Designing a nanobody against a PTS EIIA type-2 domain-containing protein

The target is a bacterial PTS EIIA type-2 domain-containing protein, or possibly one domain of it: MLLSSVLSPTSILLPIKSEERDSVIRELLEVMQFDSEEISREKIYSAILEREAVSSTGIGEGVAIPHAKCDIQEEMVIAFGITEKPVDFHAMDGKPVRIVFLLLSRKNAAGPHIRMLANIARLMRNDRFAKKILLCKTRGEVLHLITEEESEETK

The starting binder is a nanobody, numbered sequentially along its chain: QVQLQESGGGLVQAGGSLRLSCAASGRGAHLAVMGWFRQAPGKEREFVTAINYSGSSTNYADSVKGRFTISRDNAKNTAYLQMNSLKPEDTAVYYCAGSLFNYPLTEENVLYWGQGTQVTVSS

A model of the two together, with the target as the first chain:
């Protein structure tokens, strides 16, 4: 499953205006489009924060991937944003974060959930790609760069 | 790009010891979980052990508990596997594995694999 096939333009924030980790997560959750038959958005927010408290999802080099499995209809939904200012996610490398992906998955989608986390991490470890994504000014530029990078990886 | 390099494999008699090392290098080599899998000839690769970043949580396959000890040195981005009381059934290629998330280490969540190092235990 490709990141470009899951990420919707309406779930891209340029910029994320919040300056603190928990507020960044909430701001991203507010733009995500999903059907939650048995769980409120506040309970989803709490689940994400509980997961974050176990260990930071700041994977280093300015990237964080807050995530949770929850009672949603969709297999997976993703929001993306670039913060206006660097934000402390307590990343293991001690660096602040500007690139944030929020990933929600259905509870029975553990395999796809783990694979998407790994895919995002792999993309962001490409330093040239990470630098290019930070320069994007529009949602279309973000989607184009992700699509282009994923097509090169599948060659 | 993170690269994992194993060392320390070789031939040893049953009852002997070996120590494997796995050095993580490259941009972003701060791995939340490091561990080891092994693959014997004709068998599927299996989990051996894993350790989280702080060293506070370790996990071992039942077949190696009490004989193997995992540790890590975060200043060197290196994990170590001390293998004691080795048995012929421990003969395998040992793969270092790493992940960026603090989850139990499984084939699905391993982000980086080493090339593998051969351990051969003779009777």
């Amino acid at each position: 499953m490709l990141l470009s096939s899951v990420l919707s333009p309406t779930s891209i924030l340029l910029p994320i205006k919040s300056e603190e980790r928990d507020s960044v997560i909430r701001e991203l959750l507010e733009v995500m489009q999903f059907d939650s038959e048995e769980i409120s958005r506040e309970k989803i927010y709490s689940a994400i924060l509980e997961r974050e408290a176990v260990s930071s999802t700041g994977i280093g080099e300015g990237v964080a991937i807050p995530h949770a499995k929850c009672d949603i209809q969709e297999e997976m939904v993703i929001a993306f944003g670039i913060t206006e200012k660097p934000v402390d996610f307590h990343a293991m490398d001690g660096k602040p974060v500007r690139i944030v992906f929020l990933l929600l998955s259905r509870k029975n989608a553990a395999g796809p959930h783990i694979r998407m986390l790994a895919n995002i991490a792999r993309l962001m470890r490409n330093d040239r790609f990470a630098k290019k994504i930070l320069l994007c000014k529009t949602r279309g530029e973000v989607l184009h760069l992700i699509t282009e990078e994923e097509s090169e990886e599948t060659k | 790009q993170v690269q994992l390099q194993e060392s320390g494999g070789g031939l040893v008699q049953a009852g002997g010891s070996l120590r494997l090392s796995c050095a993580a290098s490259g941009r972003g080599a701060h791995l939340a979980v490091m561990g080891w899998f092994r693959q014997a000839p004709g068998k599927e690769r299996e989990f051996v052990t894993a350790i989280n970043y702080s060293g506070s949580s370790t996990n071992y396959a039942d077949s190696v508990k009490g004989r193997f000890t995992i540790s890590r040195d975060n200043a060197k981005n290196t994990a170590y596997l001390q293998m004691n009381s080795l048995k012929p059934e421990d003969t395998a290629v040992y793969y270092c594995a790493g992940s960026l998330f603090n989850y139990p280490l499984t084939e699905e969540n391993v982000l980086y694999w080493g090339q593998g190092t051969q351990v051969t235990v003779s009777s």

All structures and binding effects here are computational predictions, with no experimental measurements behind them.

What impact does swapping the binder's Tyr103 to His, in CDR3, have on binding strength? Predicted strength is about the same. Tyr103 hydrogen-bonds to target Arg51 and His67, whereas histidine only grazes target Arg51 and Ser55. The binder shifts, and its Arg27 trades a salt bridge with target Glu61 for one with Glu153, which may compensate. The starting design remains the template, the best design so far, on which each new variant is built.

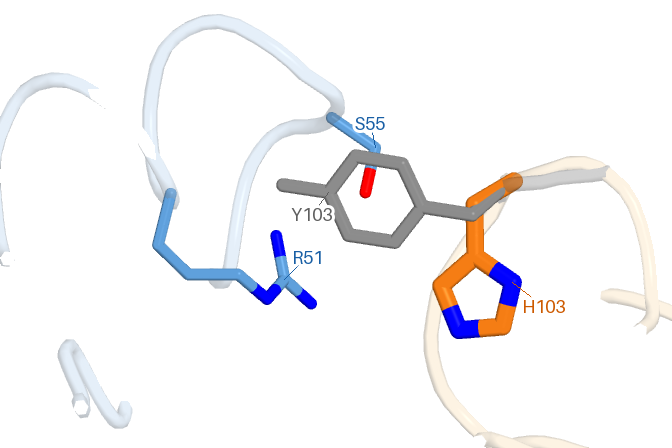
Tyr103 to His near target Arg51 and Ser55, with the old binder laid onto the new pose, the old side chain gray, the new one orange and target residues blue. Each close-up shows one of several predicted models, with close polar atoms joined by dashes; only those that persist from model to model count as bonds in the text.

How should the Arg27 to Ser variant, in CDR1, rank against the template? Below it, in predicted binding. Arg27 forms salt bridges with target Glu61 and Asp127 and hydrogen-bonds to the backbone of target Arg125. With serine, no reliable pose emerges, probably because a short, neutral side chain cannot link those acidic residues.

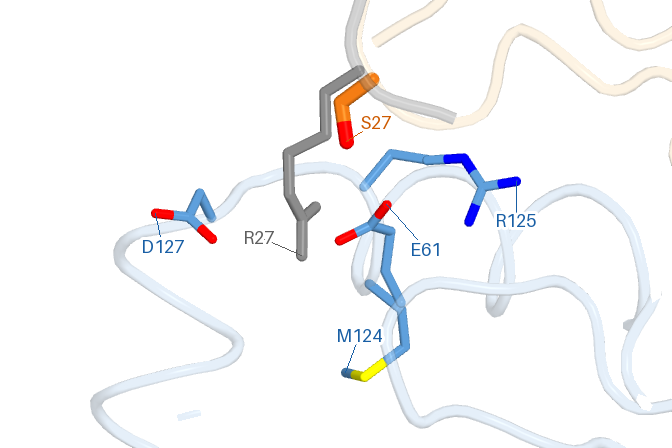
Arg27 to Ser, laid onto the template's pose, with target Glu61, Met124, Arg125 and Asp127.

Does Arg27 to His make the association less stable? Yes, the modelled association is less stable, and again the binder cannot be placed with confidence. Histidine is larger than serine but mostly uncharged, so it is probably a poor partner for target Glu61 and Asp127.

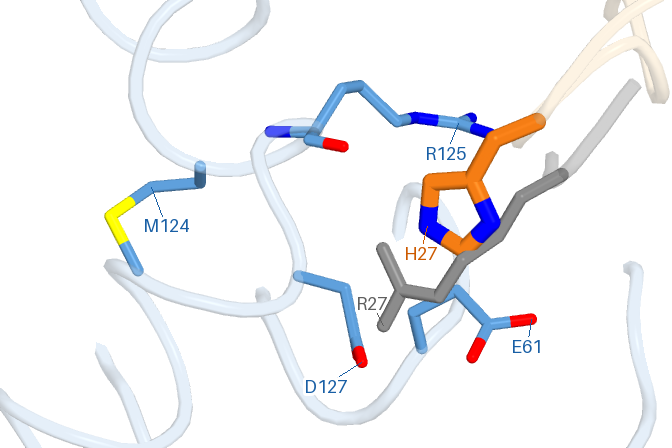
Arg27 to His beside target Glu61, Met124, Arg125 and Asp127.

Does Gly28 to Phe, in CDR1, weaken the interaction? No, the predicted interaction tightens. Glycine hardly reaches target Glu61 and Arg125, while the phenyl ring lies against both, along with Ile59, Gly60 and Met124. It appears to cover a partly nonpolar surface that was left open. Binder Arg27 also gains a hydrogen bond to the backbone of target Met124, and binder His30 settles against target Met92 and Asp93. This variant becomes the template.

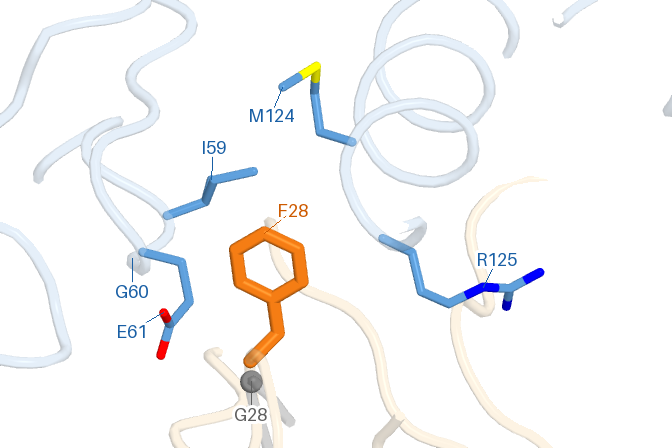
Gly28 to Phe with target Ile59, Gly60, Glu61, Met124 and Arg125.

Is Leu100 to Asn, in CDR3, a swap you would regret ordering? No, it improves predicted binding and is carried forward. Both side chains rest on target Ile59, so that contact does not explain the gain. Elsewhere, binder Arg27 adds a hydrogen bond to the backbone of target Arg125, and binder Phe28 and Asn102 meet target Val63 and Ser55, respectively. Asparagine may let the loops seat better.

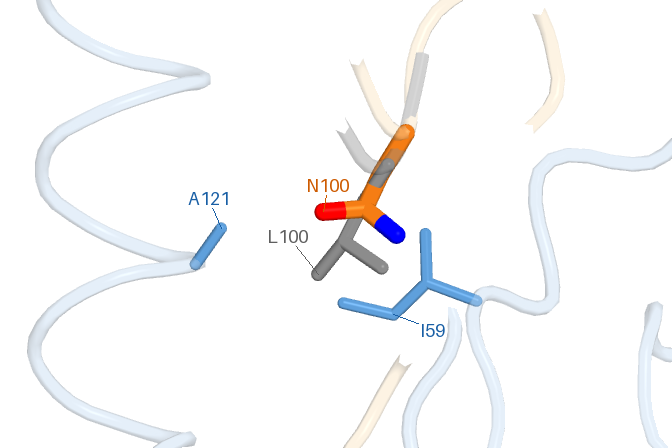
Leu100 to Asn near target Ile59 and Ala121.

What do Arg27 to Tyr and Tyr103 to Leu together do to binding strength? Predicted strength falls sharply. Tyr27 still touches target Glu61 and Arg125, but without arginine's salt bridges and backbone hydrogen bonds. Leu103 meets target Ile114, giving up tyrosine's hydrogen bonds to target His67 and His113. Binder Tyr112 also loses hold of target Arg125. Both swaps remove polar contacts, so neither can take the blame alone.

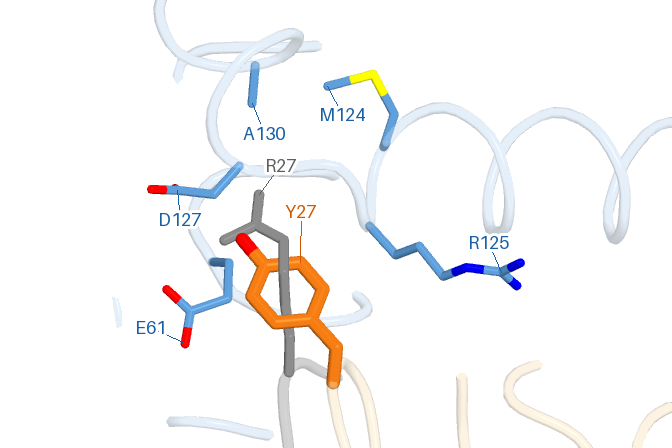
Arg27 to Tyr with target Glu61, Met124, Arg125 and Asp127.

Where does a variant with Asn100 to Arg and Tyr112 to Arg, both in CDR3, rank? Its predicted binding is below the template's. The binder adopts a different pose, in which Arg100 leaves target Ile59 and forms salt bridges with target Asp35 and Glu74. Arg112 finds no lasting partner, whereas tyrosine hydrogen-bonds to target Arg125. The added positive charge may favor another, more acidic patch.

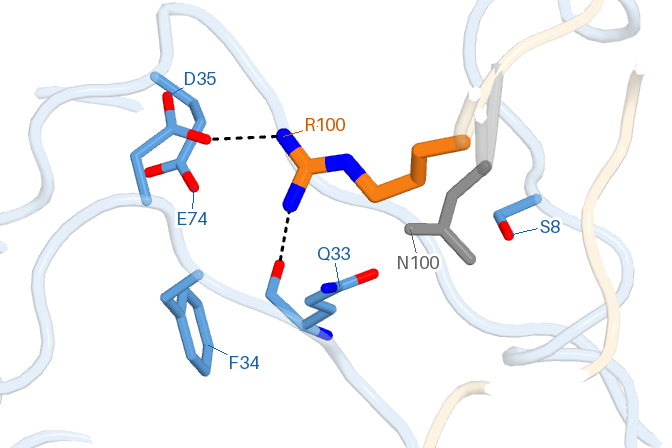
Asn100 to Arg, with the old binder laid onto the new pose, near target Ser8, Gln33, Asp35 and Glu74.

Do Arg27 to Leu and Phe28 to Tyr destabilize the association? Yes, it is predicted to be far less stable, with no dependable pose. Leucine cannot form salt bridges with target Glu61 and Asp127, and tyrosine's hydroxyl may fit poorly where Phe28 sits. The earlier swaps at position 27 make the lost arginine a likely cause, but the effect of Tyr28 is not isolated.

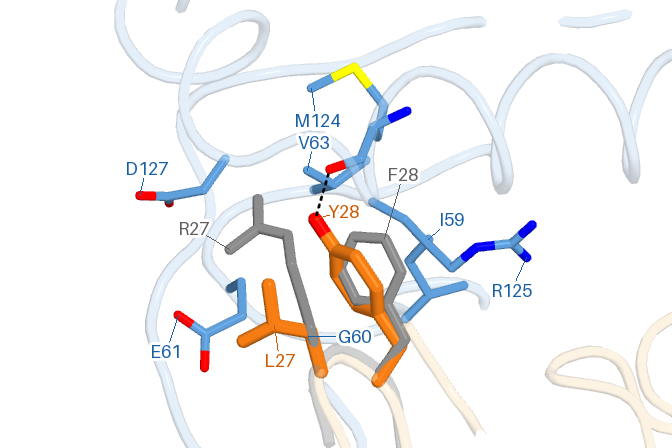
Arg27 to Leu and Phe28 to Tyr with target Ile59, Glu61, Met124, Arg125 and Asp127.

Do Tyr53 to Lys, in CDR2, and Tyr103 to Phe weaken the interaction? No, the computed interaction is essentially unaffected, and the template stays. Lys53 keeps the contact with target Met92 and adds a hydrogen bond to its backbone. Phe103 loses tyrosine's hydrogen bonds but lies against target His113, Ile114 and Leu117. Each swap may be neutral, or their effects may cancel.

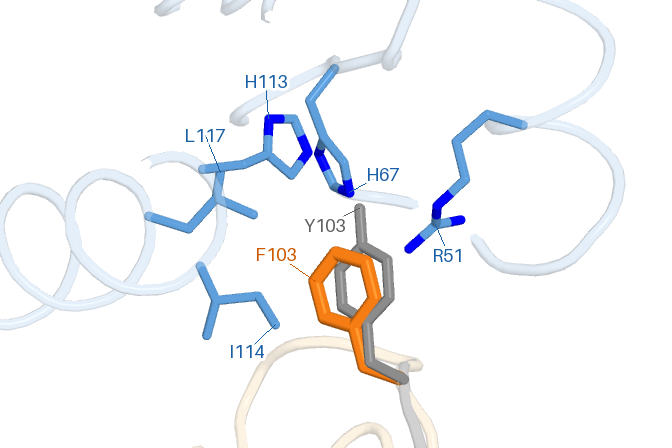
Tyr103 to Phe with target Arg51, His67, His113, Ile114 and Leu117.

Would you regret ordering His30 to Tyr, in CDR1? Probably, since predicted binding gets much worse. Either ring rests against target Met92 and Asp93. Binder Tyr112 loses its hydrogen bond to target Arg125, but the contacts do not readily explain so large a drop.

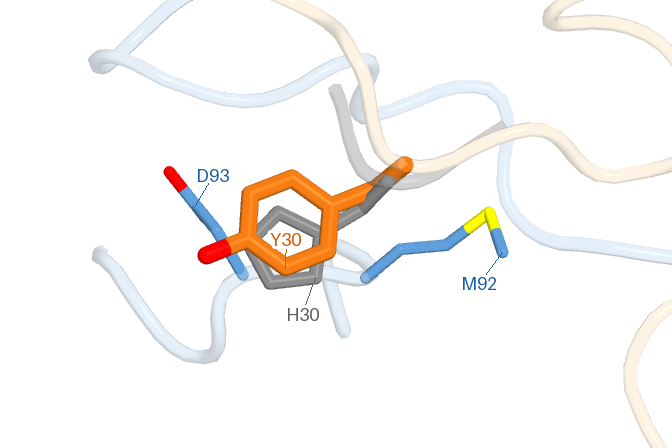
His30 to Tyr beside target Met92 and Asp93.

How does His30 to Arg affect binding strength? Predicted strength decreases greatly, and no trustworthy pose is found. Nearby target Asp93 might seem to invite a positive charge, but both arginine and tyrosine fare poorly here, suggesting that the site suits histidine's smaller size.

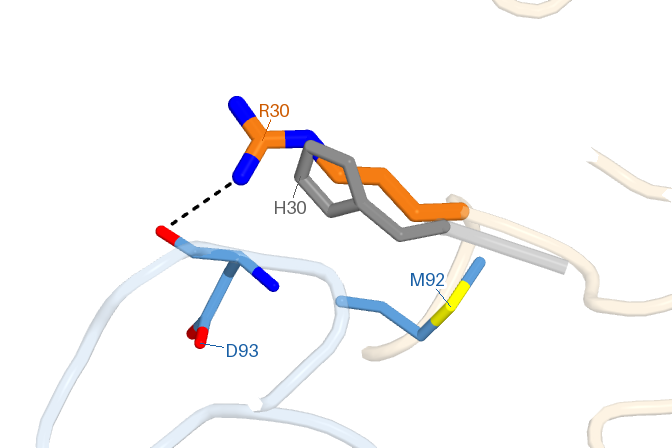
His30 to Arg beside target Met92 and Asp93.

How should Asn109 to Asp, in CDR3, rank against the template? Far below it in predicted binding, with the binder's placement left uncertain. Asn109 lies against target Ile114. Aspartate has nearly the same shape, so the likely cost is putting a charge against that nonpolar side chain.

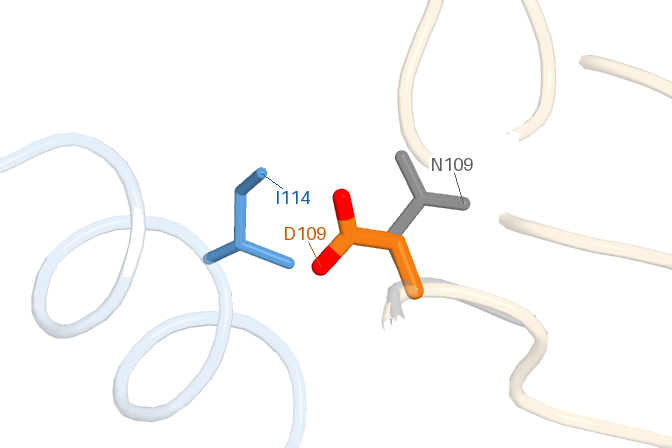
Asn109 to Asp, laid onto the template's pose, with target Ile114.

Do Asn109 to Leu and Tyr112 to Gln make the association less stable? No, the modelled association becomes more stable, and both swaps join the template. Leu109 keeps the contact with target Ile114, plausibly as a better hydrophobic match, while Gln112 preserves the hydrogen bond to target Arg125. Among other changes, the backbone of binder Leu111 gains a hydrogen bond to that arginine, binder Glu108 meets target Arg115, and binder Tyr103 loses its bond to target His113. The credit belongs to the pair.

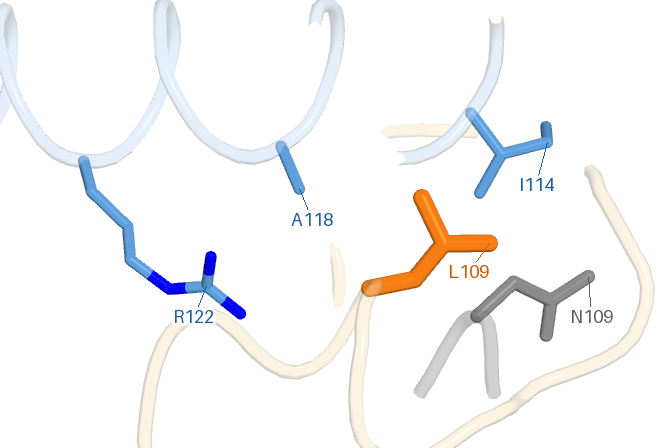
Asn109 to Leu with target Ile114, Ala118 and Arg122.

Does Arg27 to Lys weaken the interaction? Yes, the predicted interaction is much weaker. Lysine keeps the salt bridge with target Asp127 but loses the one with Glu61, along with the hydrogen bonds to the backbone of target Met124 and Arg125. Charge alone seems insufficient, since arginine's broad guanidinium group can engage more partners at once than lysine's amine.

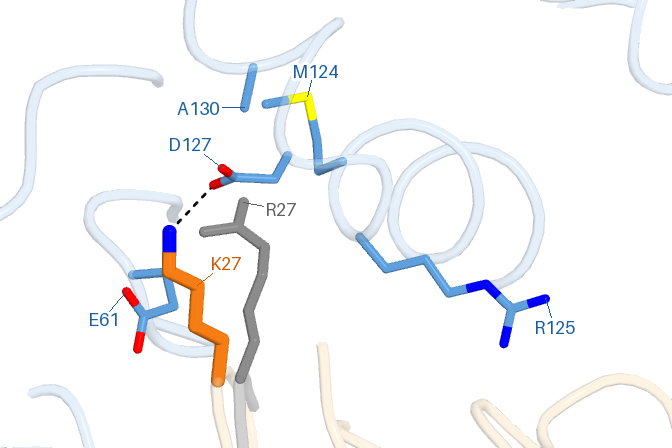
Arg27 to Lys with target Glu61, Met124, Arg125 and Asp127.

Is Phe101 to Leu, in CDR3, an order you would regret? No, predicted binding improves, and the template takes the swap. Phenylalanine touches target Ile59, Ile65, Leu117 and Ala121, while leucine sits against the helix at Leu117, Ala118 and Ala121. New hydrogen bonds join the backbone of binder Phe28 to target Glu61, and binder Asn102 to target Ser55. A smaller hydrophobic side chain may let the loops settle closer.

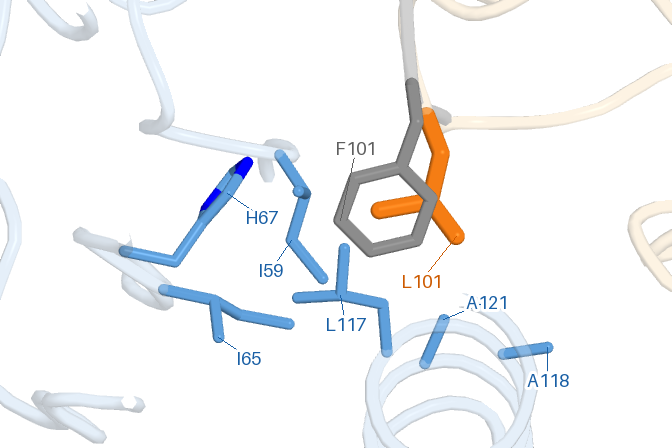
Phe101 to Leu with target Ile59, Ile65, Leu117, Ala118 and Ala121.

What impact does Leu111 to Gln, in CDR3, have on binding strength? Predicted strength drops steeply. The binder's backbone still hydrogen-bonds to target Arg125, but leucine's packing against target Arg122 and Arg125 is gone, as is the bond from binder Glu108's backbone to Arg122. Leucine probably covers the nonpolar stems of these arginines better than polar glutamine can.

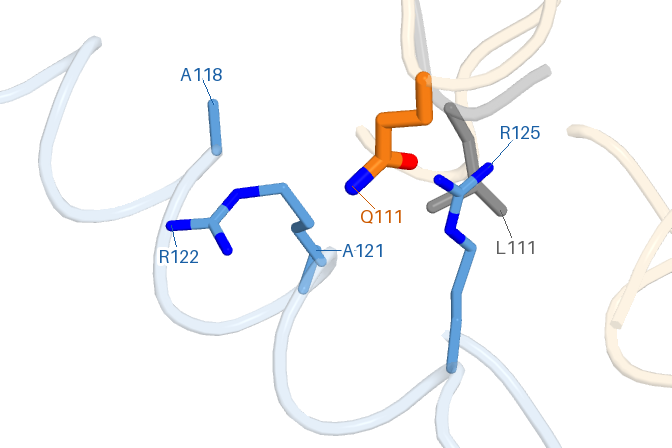
Leu111 to Gln with target Ala118, Ala121, Arg122 and Arg125.

Where does Tyr103 to Leu rank when made alone? Below the template in predicted binding. Tyrosine hydrogen-bonds to target Arg51 and His67 and lies against His67, Ile114 and Leu117, whereas leucine makes no consistent contact. Since the histidine and phenylalanine variants hold level, the latter alongside another swap, a ring may matter more here than the hydroxyl.

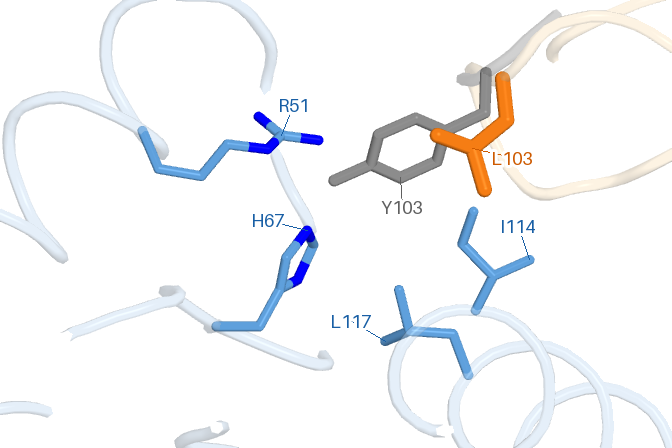
Tyr103 to Leu with target Arg51, His67, Ile114 and Leu117.

Does Leu111 to Met make the association less stable? Yes, its computed stability falls. Methionine keeps the contacts with target Arg125 and reaches Ala118 and Ala121, but leaves Arg122, and binder Arg27 loses its salt bridge with target Glu61. The penalty is smaller than with glutamine, suggesting that both nonpolar character and leucine's branched shape count.

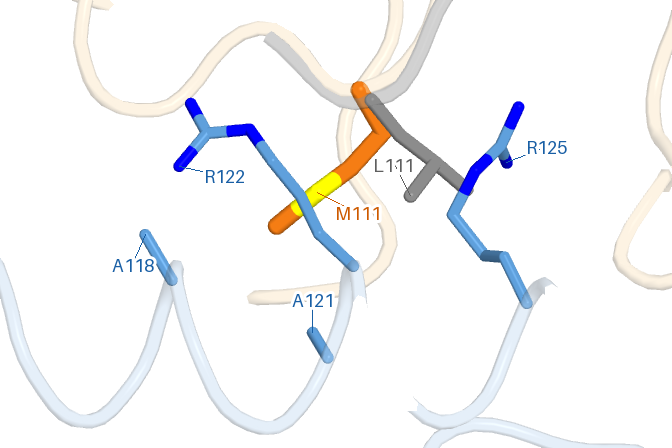
Leu111 to Met with target Ala118, Ala121, Arg122 and Arg125.

The best design overall carries Gly28 to Phe, Leu100 to Asn, Phe101 to Leu, Asn109 to Leu and Tyr112 to Gln. Its interface is confidently modelled, and it is predicted to bind far better than the starting design: QVQLQESGGGLVQAGGSLRLSCAASGRFAHLAVMGWFRQAPGKEREFVTAINYSGSSTNYADSVKGRFTISRDNAKNTAYLQMNSLKPEDTAVYYCAGSNLNYPLTEELVLQWGQGTQVTVSS

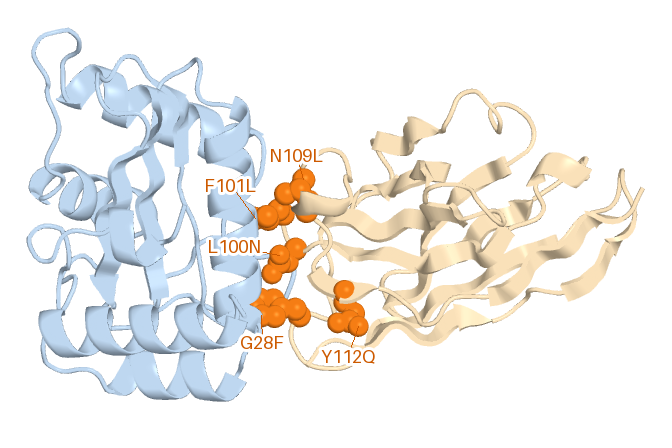
The final complex, with the target pale blue, the binder pale orange and side chains that differ from the start as orange spheres.

In the binder's CDR1, the predictions favor arginine at 27 to link target Glu61 and Asp127 with the nearby backbone, phenylalanine at 28 to cover the surface around target Ile59 and Met124, and histidine at 30 beside target Asp93. In CDR3, they favor asparagine at 100, an aromatic ring at 103, and leucines at 101, 109 and 111 along the target helix from Ile114 to Arg125. Leu109 is supported only together with Gln112, which hydrogen-bonds to target Arg125.

The predictions argue against replacing binder Arg27, even with lysine, and against bulkier residues at 30, leucine at 103, a negative charge at 109, glutamine or methionine at 111, and paired arginines at 100 and 112.